# Reading a minibinder interface through its mutations

The target is an EthD domain-containing protein from leotiomyceta.

Target sequence: MGFNATVLYPNEPDTTFDMKYYLSNHMPLVEERFKKYGLKSWEVIQFYDTAAGGSSAQQQKQSGEEKPPFVTGCTLVWDSPDQLGAAMSSEDAKPVLDDIKNFCNKGPVFLGGQVVGKSST

Starting minibinder sequence: SPYGSREAMIRALKEILRRAEPHNPILLFLIEQSESKEILRKFARFFLENFPVSPEDRRILEEIANQ

Every structure here is a computed model and every binding outcome a prediction, with nothing measured experimentally.

## 1. S36K

Does S36K make the binder–target association less stable?

Result: Yes, the predicted association is less stable. Binder Ser36 sits in a loop and grazes target Asp82. Lysine might seem a natural partner for that acid, but the mutant cannot be placed reliably, perhaps because the long side chain fits poorly. The starting design remains the parent, meaning the best design so far.

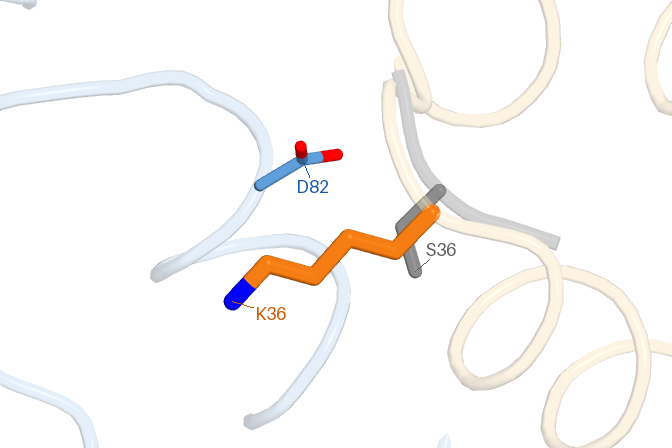
S36K beside target Asp82, with the old side chain gray, the new one orange and target residues blue. Dashes in these pictures mark polar contacts in a single prediction; the description keeps to bonds found in a majority of the models.

## 2. K42R+E49R

If I introduce K42R+E49R, does binding go down?

Result: No, predicted binding goes up. In binder helix 3, Lys42 brushes target Ser89, while Arg42 also reaches target Ala86. Binder Glu49 has no steady contact, but the longer Arg49 donates a hydrogen bond to the backbone of Ser89. Elsewhere, binder Glu35 settles against target Asp82. The new bond plausibly helps, though neither mutation can be credited alone. This mutant becomes the parent.

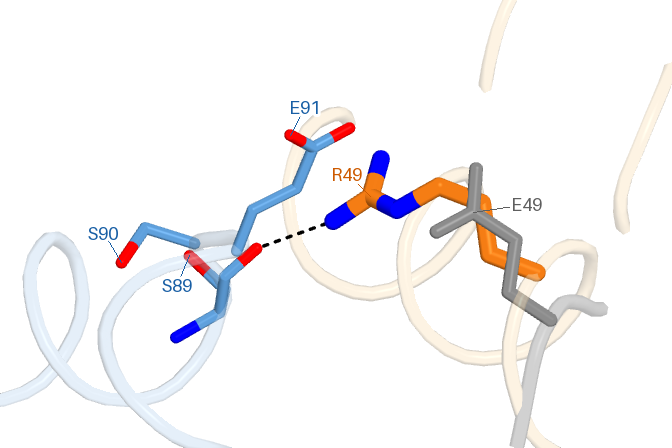
E49R with target Ser89, Ser90 and Glu91.

## 3. R49W

Is R49W an upgrade?

Result: No, it is a large predicted downgrade. Binder Arg49 bonds to the backbone of target Ser89, and with tryptophan no dependable binding mode emerges. A rigid, bulky ring probably cannot present a hydrogen bond donor where flexible arginine does. The parent keeps Arg49.

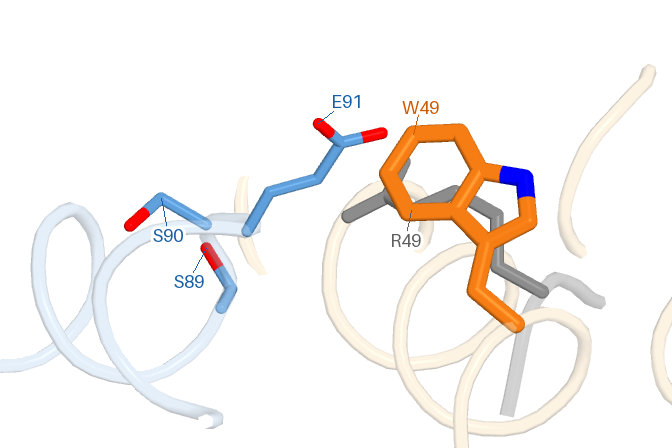
R49W with target Ser89, Ser90 and Glu91.

## 4. S36K+I39N

Should S36K+I39N be avoided?

Result: Yes, predicted binding drops sharply. In the parent, the backbone of Ser36 hydrogen-bonds to target Asp82, and Ile39 in helix 3 rests against target Asp82 and Ala86. The mutant's placement is uncertain. Polar asparagine may spoil the packing while lysine disturbs the loop, but their shares cannot be separated. Neither is kept.

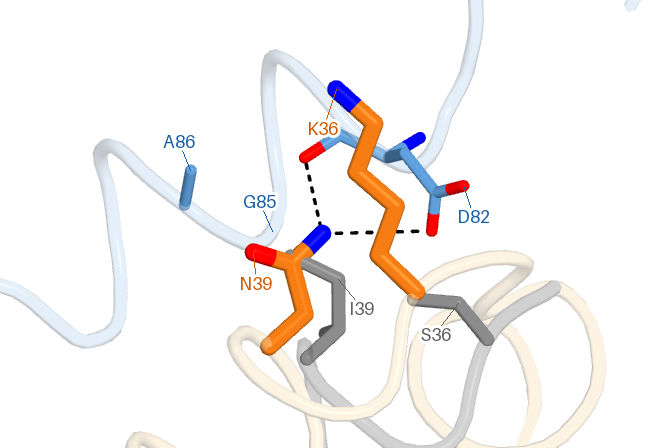
S36K+I39N with target Asp82, Gly85 and Ala86.

## 5. I39K+F43M

Following I39K+F43M, how does the binder compare with the parent?

Result: It is predicted to bind far worse. Binder Ile39 and Phe43 lie a turn apart in helix 3, the first covering target Asp82 and Ala86, the second target Gly85 and Ser89. The mutant finds no convincing position. Adding a charge and removing a ring probably degrades this nonpolar face, so the parent stands.

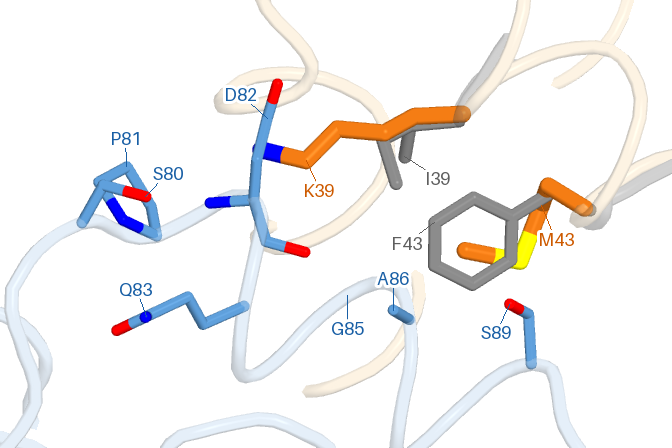
I39K+F43M laid onto the parent's pose, with target Ser80, Pro81, Asp82, Gln83, Gly85, Ala86 and Ser89.

## 6. F43D

If the parent were to acquire F43D, which way would binding move?

Result: Steeply downward, according to the prediction. Binder Phe43 lies over target Gly85 and Ser89, whereas the aspartate mutant has no trustworthy fit. Glycine lacks a side chain and leaves a flat patch that a ring can cover. A short, charged group likely covers it poorly and is costly to remove from water. Phe43 stays.

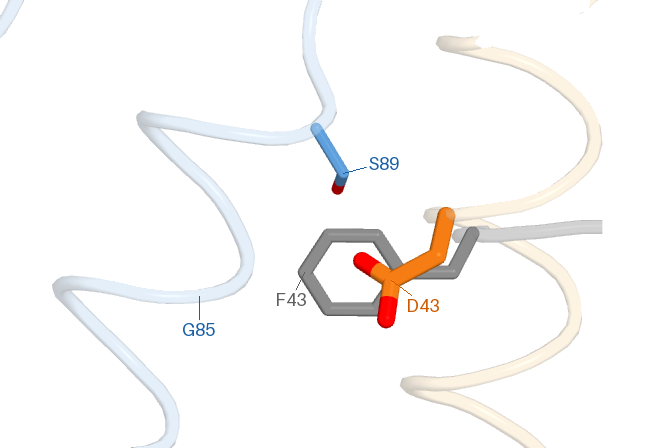
F43D with target Gly85 and Ser89.

## 7. I39K+R42Y

Does I39K+R42Y make the association less stable?

Result: Yes, the modeled association is much less stable. Binder Ile39 presses against target Asp82 and Ala86, while binder Arg42 skims target Ala86 and Ser89. Neither replacement can be located with confidence. Both mutants carrying Lys39 fare badly, which casts suspicion on a charge there without isolating it. The parent is unchanged.

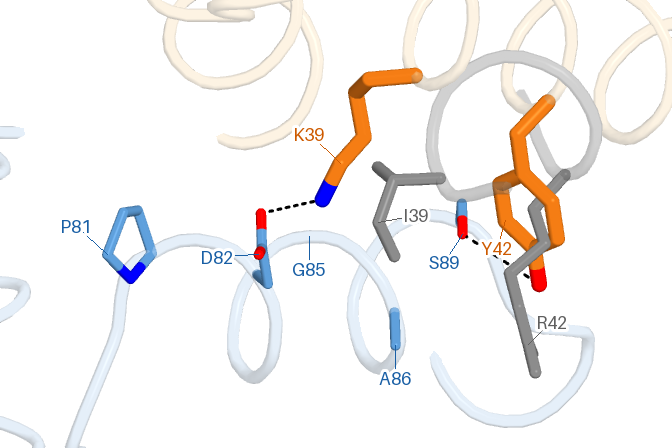
I39K+R42Y with target Pro81, Asp82, Gly85, Ala86 and Ser89.

## 8. F46I

So if I introduce F46I, does binding go down?

Result: Yes, predicted binding falls a long way. Phe46 in binder helix 3 leans on target Ser89, and isoleucine leaves the complex poorly defined. Both side chains are nonpolar, so the ring's reach and flat shape appear to matter beyond hydrophobicity. The parent retains Phe46.

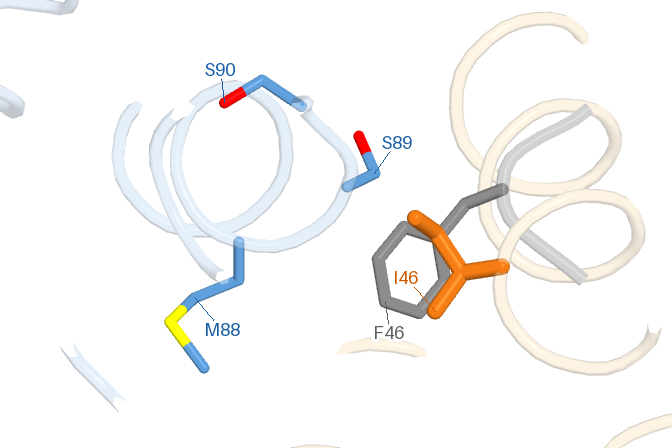
F46I with target Met88, Ser89 and Ser90.

## 9. F29Y

Is F29Y an upgrade?

Result: No, it is a severe computed downgrade. Phe29 in binder helix 2 nestles against Phe3, Phe110 and Gly112 on the target's strands. Tyrosine adds only a hydroxyl, yet the binder no longer docks reliably. That group may crowd the nonpolar patch or be buried without a hydrogen bond partner. The mutation is discarded.

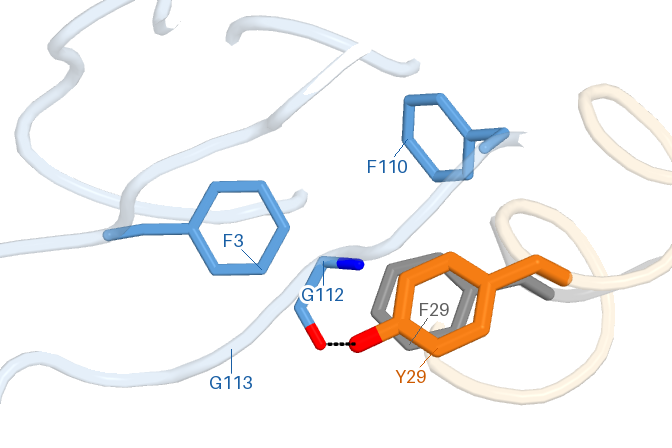
F29Y with target Phe3, Phe110, Gly112 and Gly113.

## 10. F29G+I39T

Should F29G+I39T be avoided?

Result: Yes, expected binding drops heavily. Glycine removes the binder ring that meets target Phe3, Phe110 and Gly112, and may also loosen helix 2. Threonine is smaller and more polar than the isoleucine facing target Asp82 and Ala86. Either change could explain why no clear bound arrangement appears, and neither is carried forward.

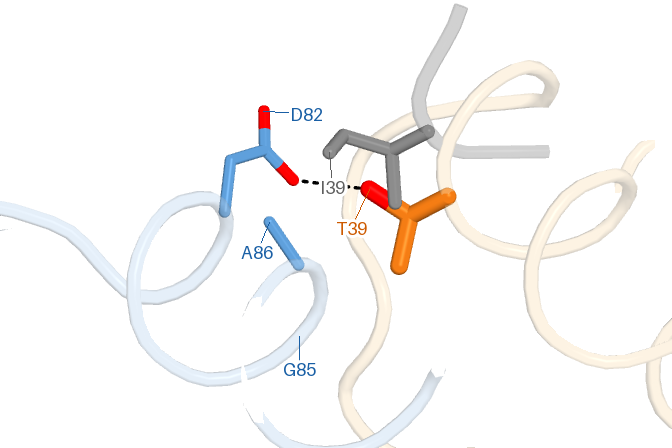
I39T with target Asp82, Gly85 and Ala86.

## 11. L30Y

Following L30Y, how does binding compare with the parent's?

Result: It is predicted to be far weaker. Leu30 in binder helix 2 fits against Leu84, Gly85 and Met88 of the target helix, while the tyrosine mutant has no secure placement. The site seems closely matched to leucine's shape, leaving little room for a large ring. Leu30 stays.

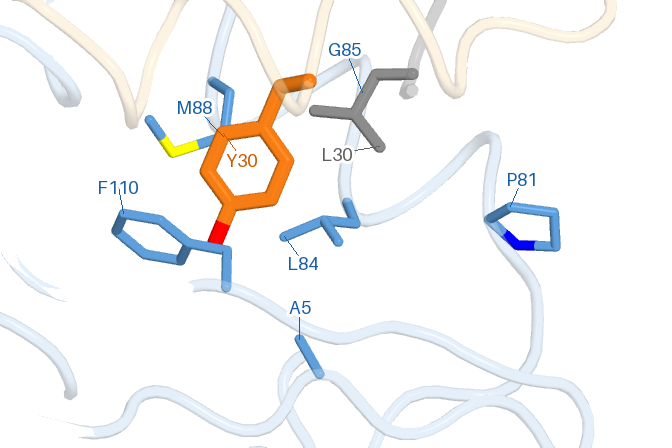
L30Y with target Ala5, Pro81, Leu84, Gly85, Met88 and Phe110.

## 12. S34E

Supposing the parent acquires S34E, where would binding move?

Result: Far downward, the prediction says. Binder loop residue Ser34 makes only glancing contact with target Asp82, and with glutamate the binding mode is unresolved. A longer, negative side chain beside that aspartate could bring both crowding and repulsion. The parent stands.

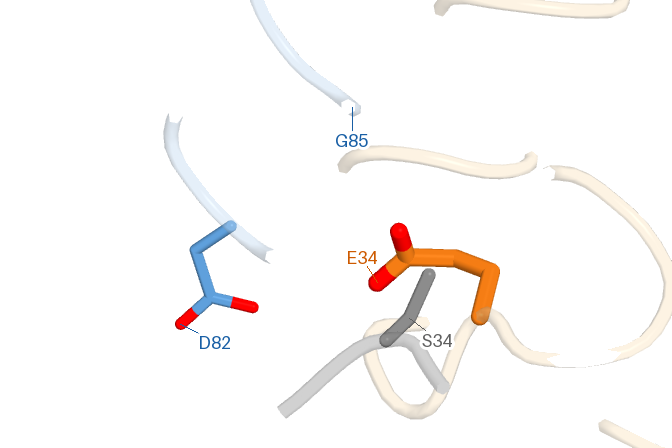
S34E with target Asp82 and Gly85.

## 13. R6K

Does R6K make the association less stable?

Result: No, the predicted association becomes more stable. Position 6 lies in binder helix 1, where neither arginine nor lysine makes lasting contact with the target. The positive charge is preserved, and the contacts do not explain the gain. R6K joins K42R+E49R in the new parent.

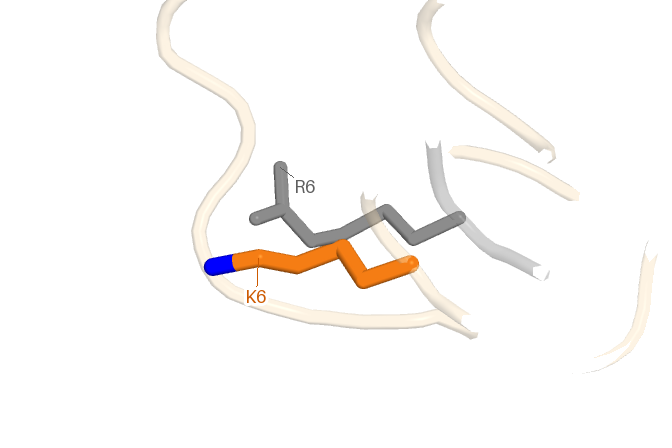
R6K, with no target residue close enough to be drawn.

## 14. F43Q

If I introduce F43Q, does binding go down?

Result: Yes, computed binding drops greatly. The binder gives up the ring covering target Gly85 and Ser89, and the model cannot settle on a fit. Neutral glutamine fares badly just as aspartate does, suggesting that the loss of a broad nonpolar surface matters even without an added charge. Phe43 is retained.

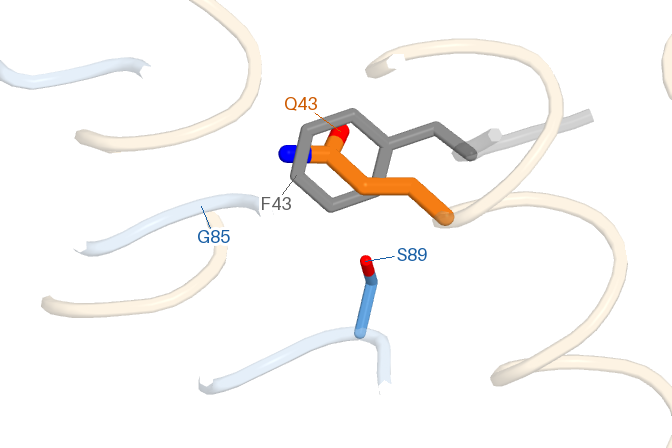
F43Q with target Gly85 and Ser89.

## 15. L30Y

Is L30Y an upgrade now that the parent carries Lys6?

Result: No, it is again a large predicted downgrade. The contacts of binder Leu30 with target Leu84, Gly85 and Met88 give way to an uncertain complex. A change away from the interface apparently does nothing to accommodate tyrosine, and the parent keeps leucine.

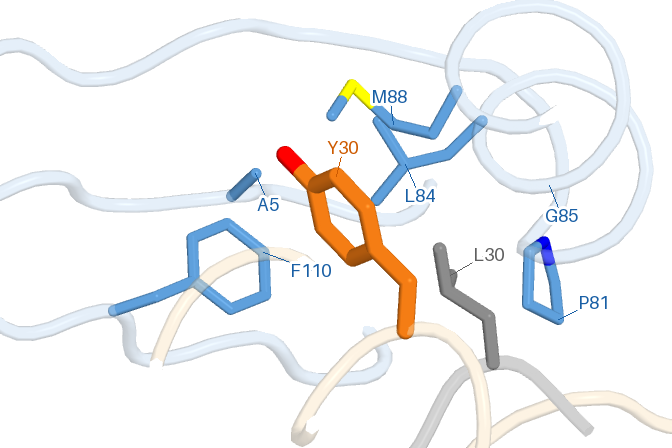
L30Y with target Ala5, Pro81, Leu84, Gly85, Met88 and Phe110.

## 16. L30I

Should L30I be avoided?

Result: Yes, predicted binding falls sharply. Binder Ile30 still meets target Leu84 and Met88, but trades target Gly85 for Phe110, and binder Leu27 gains contact with Met88. Isoleucine branches closer to the backbone than leucine, which may spoil the close fit at Gly85. New contacts need not mean a better interface, and the mutation is dropped.

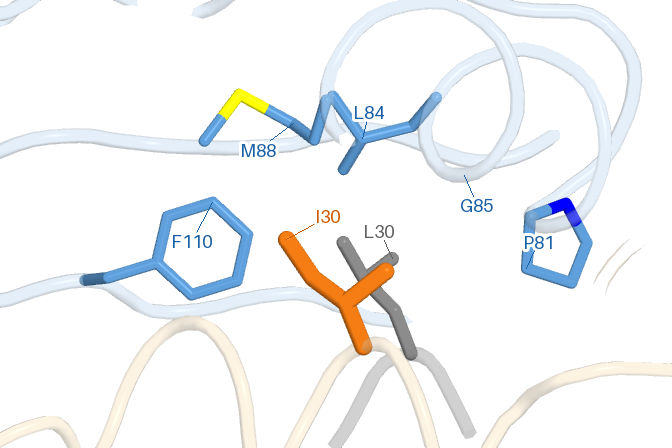
L30I with target Pro81, Leu84, Gly85, Met88 and Phe110.

## 17. S34A

Following S34A, how does the binder compare with the parent?

Result: It is predicted to bind better. Binder Ala34 brushes target Asp82 just as serine does, so the contacts offer no explanation. Taken with S34E, the outcome suggests that this loop position suits a small, nonpolar side chain. This mutant becomes the parent.

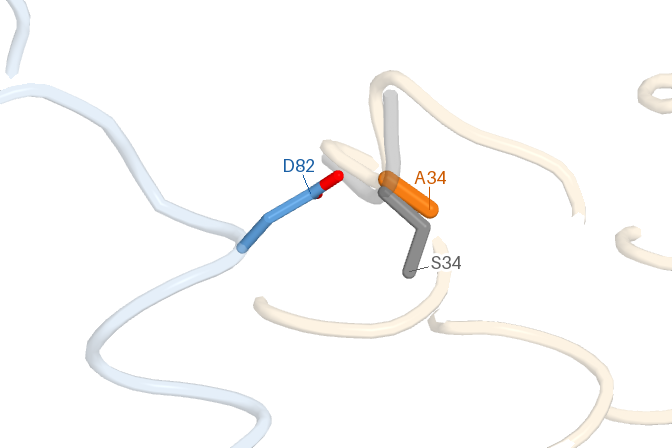
S34A with target Asp82.

## 18. E35P+R49N

If the parent were to acquire E35P+R49N, which way would binding move?

Result: Strongly downward in the prediction. Binder loop residue Glu35 rests on target Pro81 and bonds through its backbone to target Asp82, despite their like charges. Proline lacks the backbone NH for such a bond, and asparagine may be too short to replace binder Arg49 at the backbone of target Ser89. Either could account for the mutant's doubtful placement, and neither is kept.

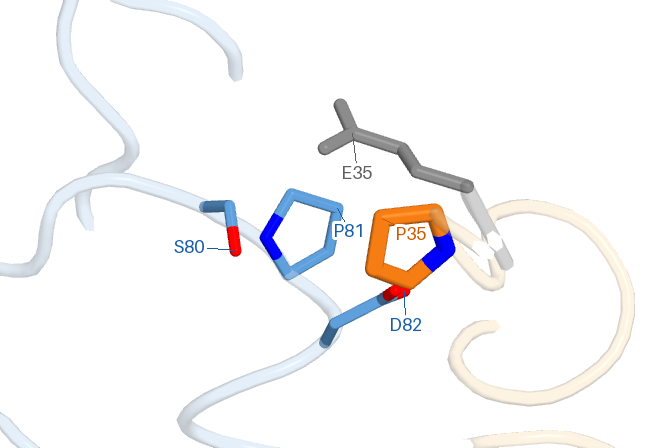
E35P laid onto the parent's pose, with target Ser80, Pro81 and Asp82.

## 19. E35S+I39L

Does E35S+I39L make the association less stable?

Result: Yes, the modeled association is far less stable. Binder Ser35 keeps the backbone bond to target Asp82, adds a side-chain bond and removes the like charge, but loses target Pro81, which binder Leu30 now touches. Binder Leu39 holds target Asp82 and Ala86 but loses Gly85.

Farther away, binder Phe29 parts from target Phe110 and Gly112, and binder Ser36 loses its backbone bond to Asp82. The pair seems to shift the binder enough to outweigh the attractive local chemistry, though neither mutation can be blamed alone. The parent stands.

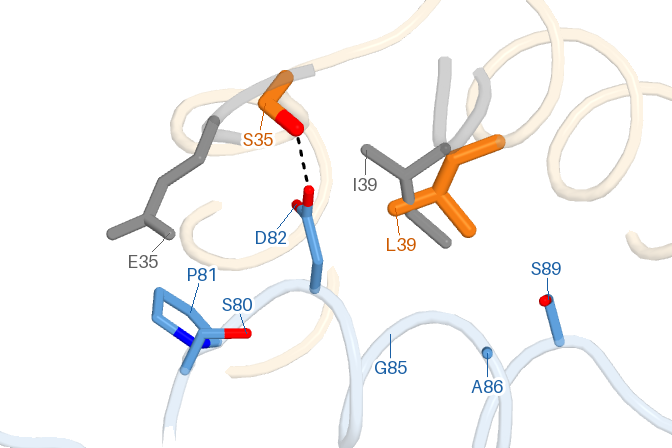
E35S+I39L with target Ser80, Pro81, Asp82, Gly85, Ala86 and Ser89.

## What this target wants from a binder

The best design carries R6K+S34A+K42R+E49R. It is predicted to bind far better than the starting design, and its interface is modeled with confidence.

Final sequence: SPYGSKEAMIRALKEILRRAEPHNPILLFLIEQAESKEILRRFARFFLRNFPVSPEDRRILEEIANQ

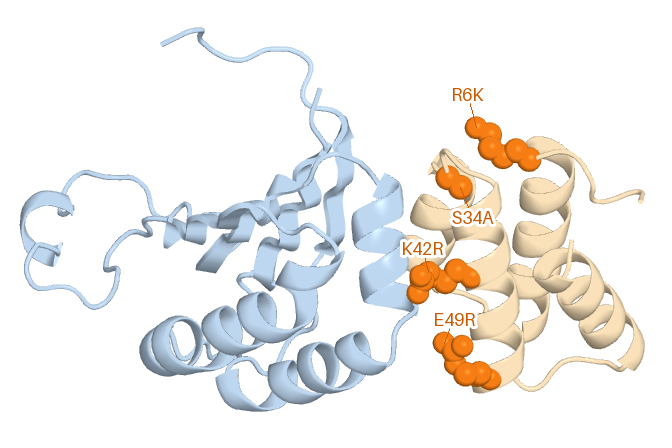
The whole final complex, with the target pale blue, the binder pale orange and side chains that differ from the start as orange spheres.

The predictions favor a closely fitted nonpolar face built from two binder helices. In helix 2, Ile26 and Phe29 cover the target's strands around Phe110, Leu30 fits against target Leu84, Gly85 and Met88, and Gln33 borders the patch at target Pro81. In helix 3, branched Ile39 and the rings of Phe43 and Phe46 follow the target helix from Asp82 to Ser89.

Around that face, they favor hydrogen bonds from the binder's Glu35 backbone and Ser36 to target Asp82, with a small alanine at binder position 34. At the other end, long arginines at binder positions 42 and 49 are favored as a pair, the first lying against target Ala86 and Ser89 and the second bonding to the Ser89 backbone. Binder Lys6 is also preferred, for no reason visible at the interface.

They disfavor polar replacements for binder Phe43, loss of the ring at 46, tryptophan at 49, and long, charged side chains at 34 or 36. Every replacement of Ile39 also fares badly, though always alongside another mutation. Even F29Y and L30I carry large predicted costs, so the modeled core appears to need specific side-chain shapes as well as nonpolar character.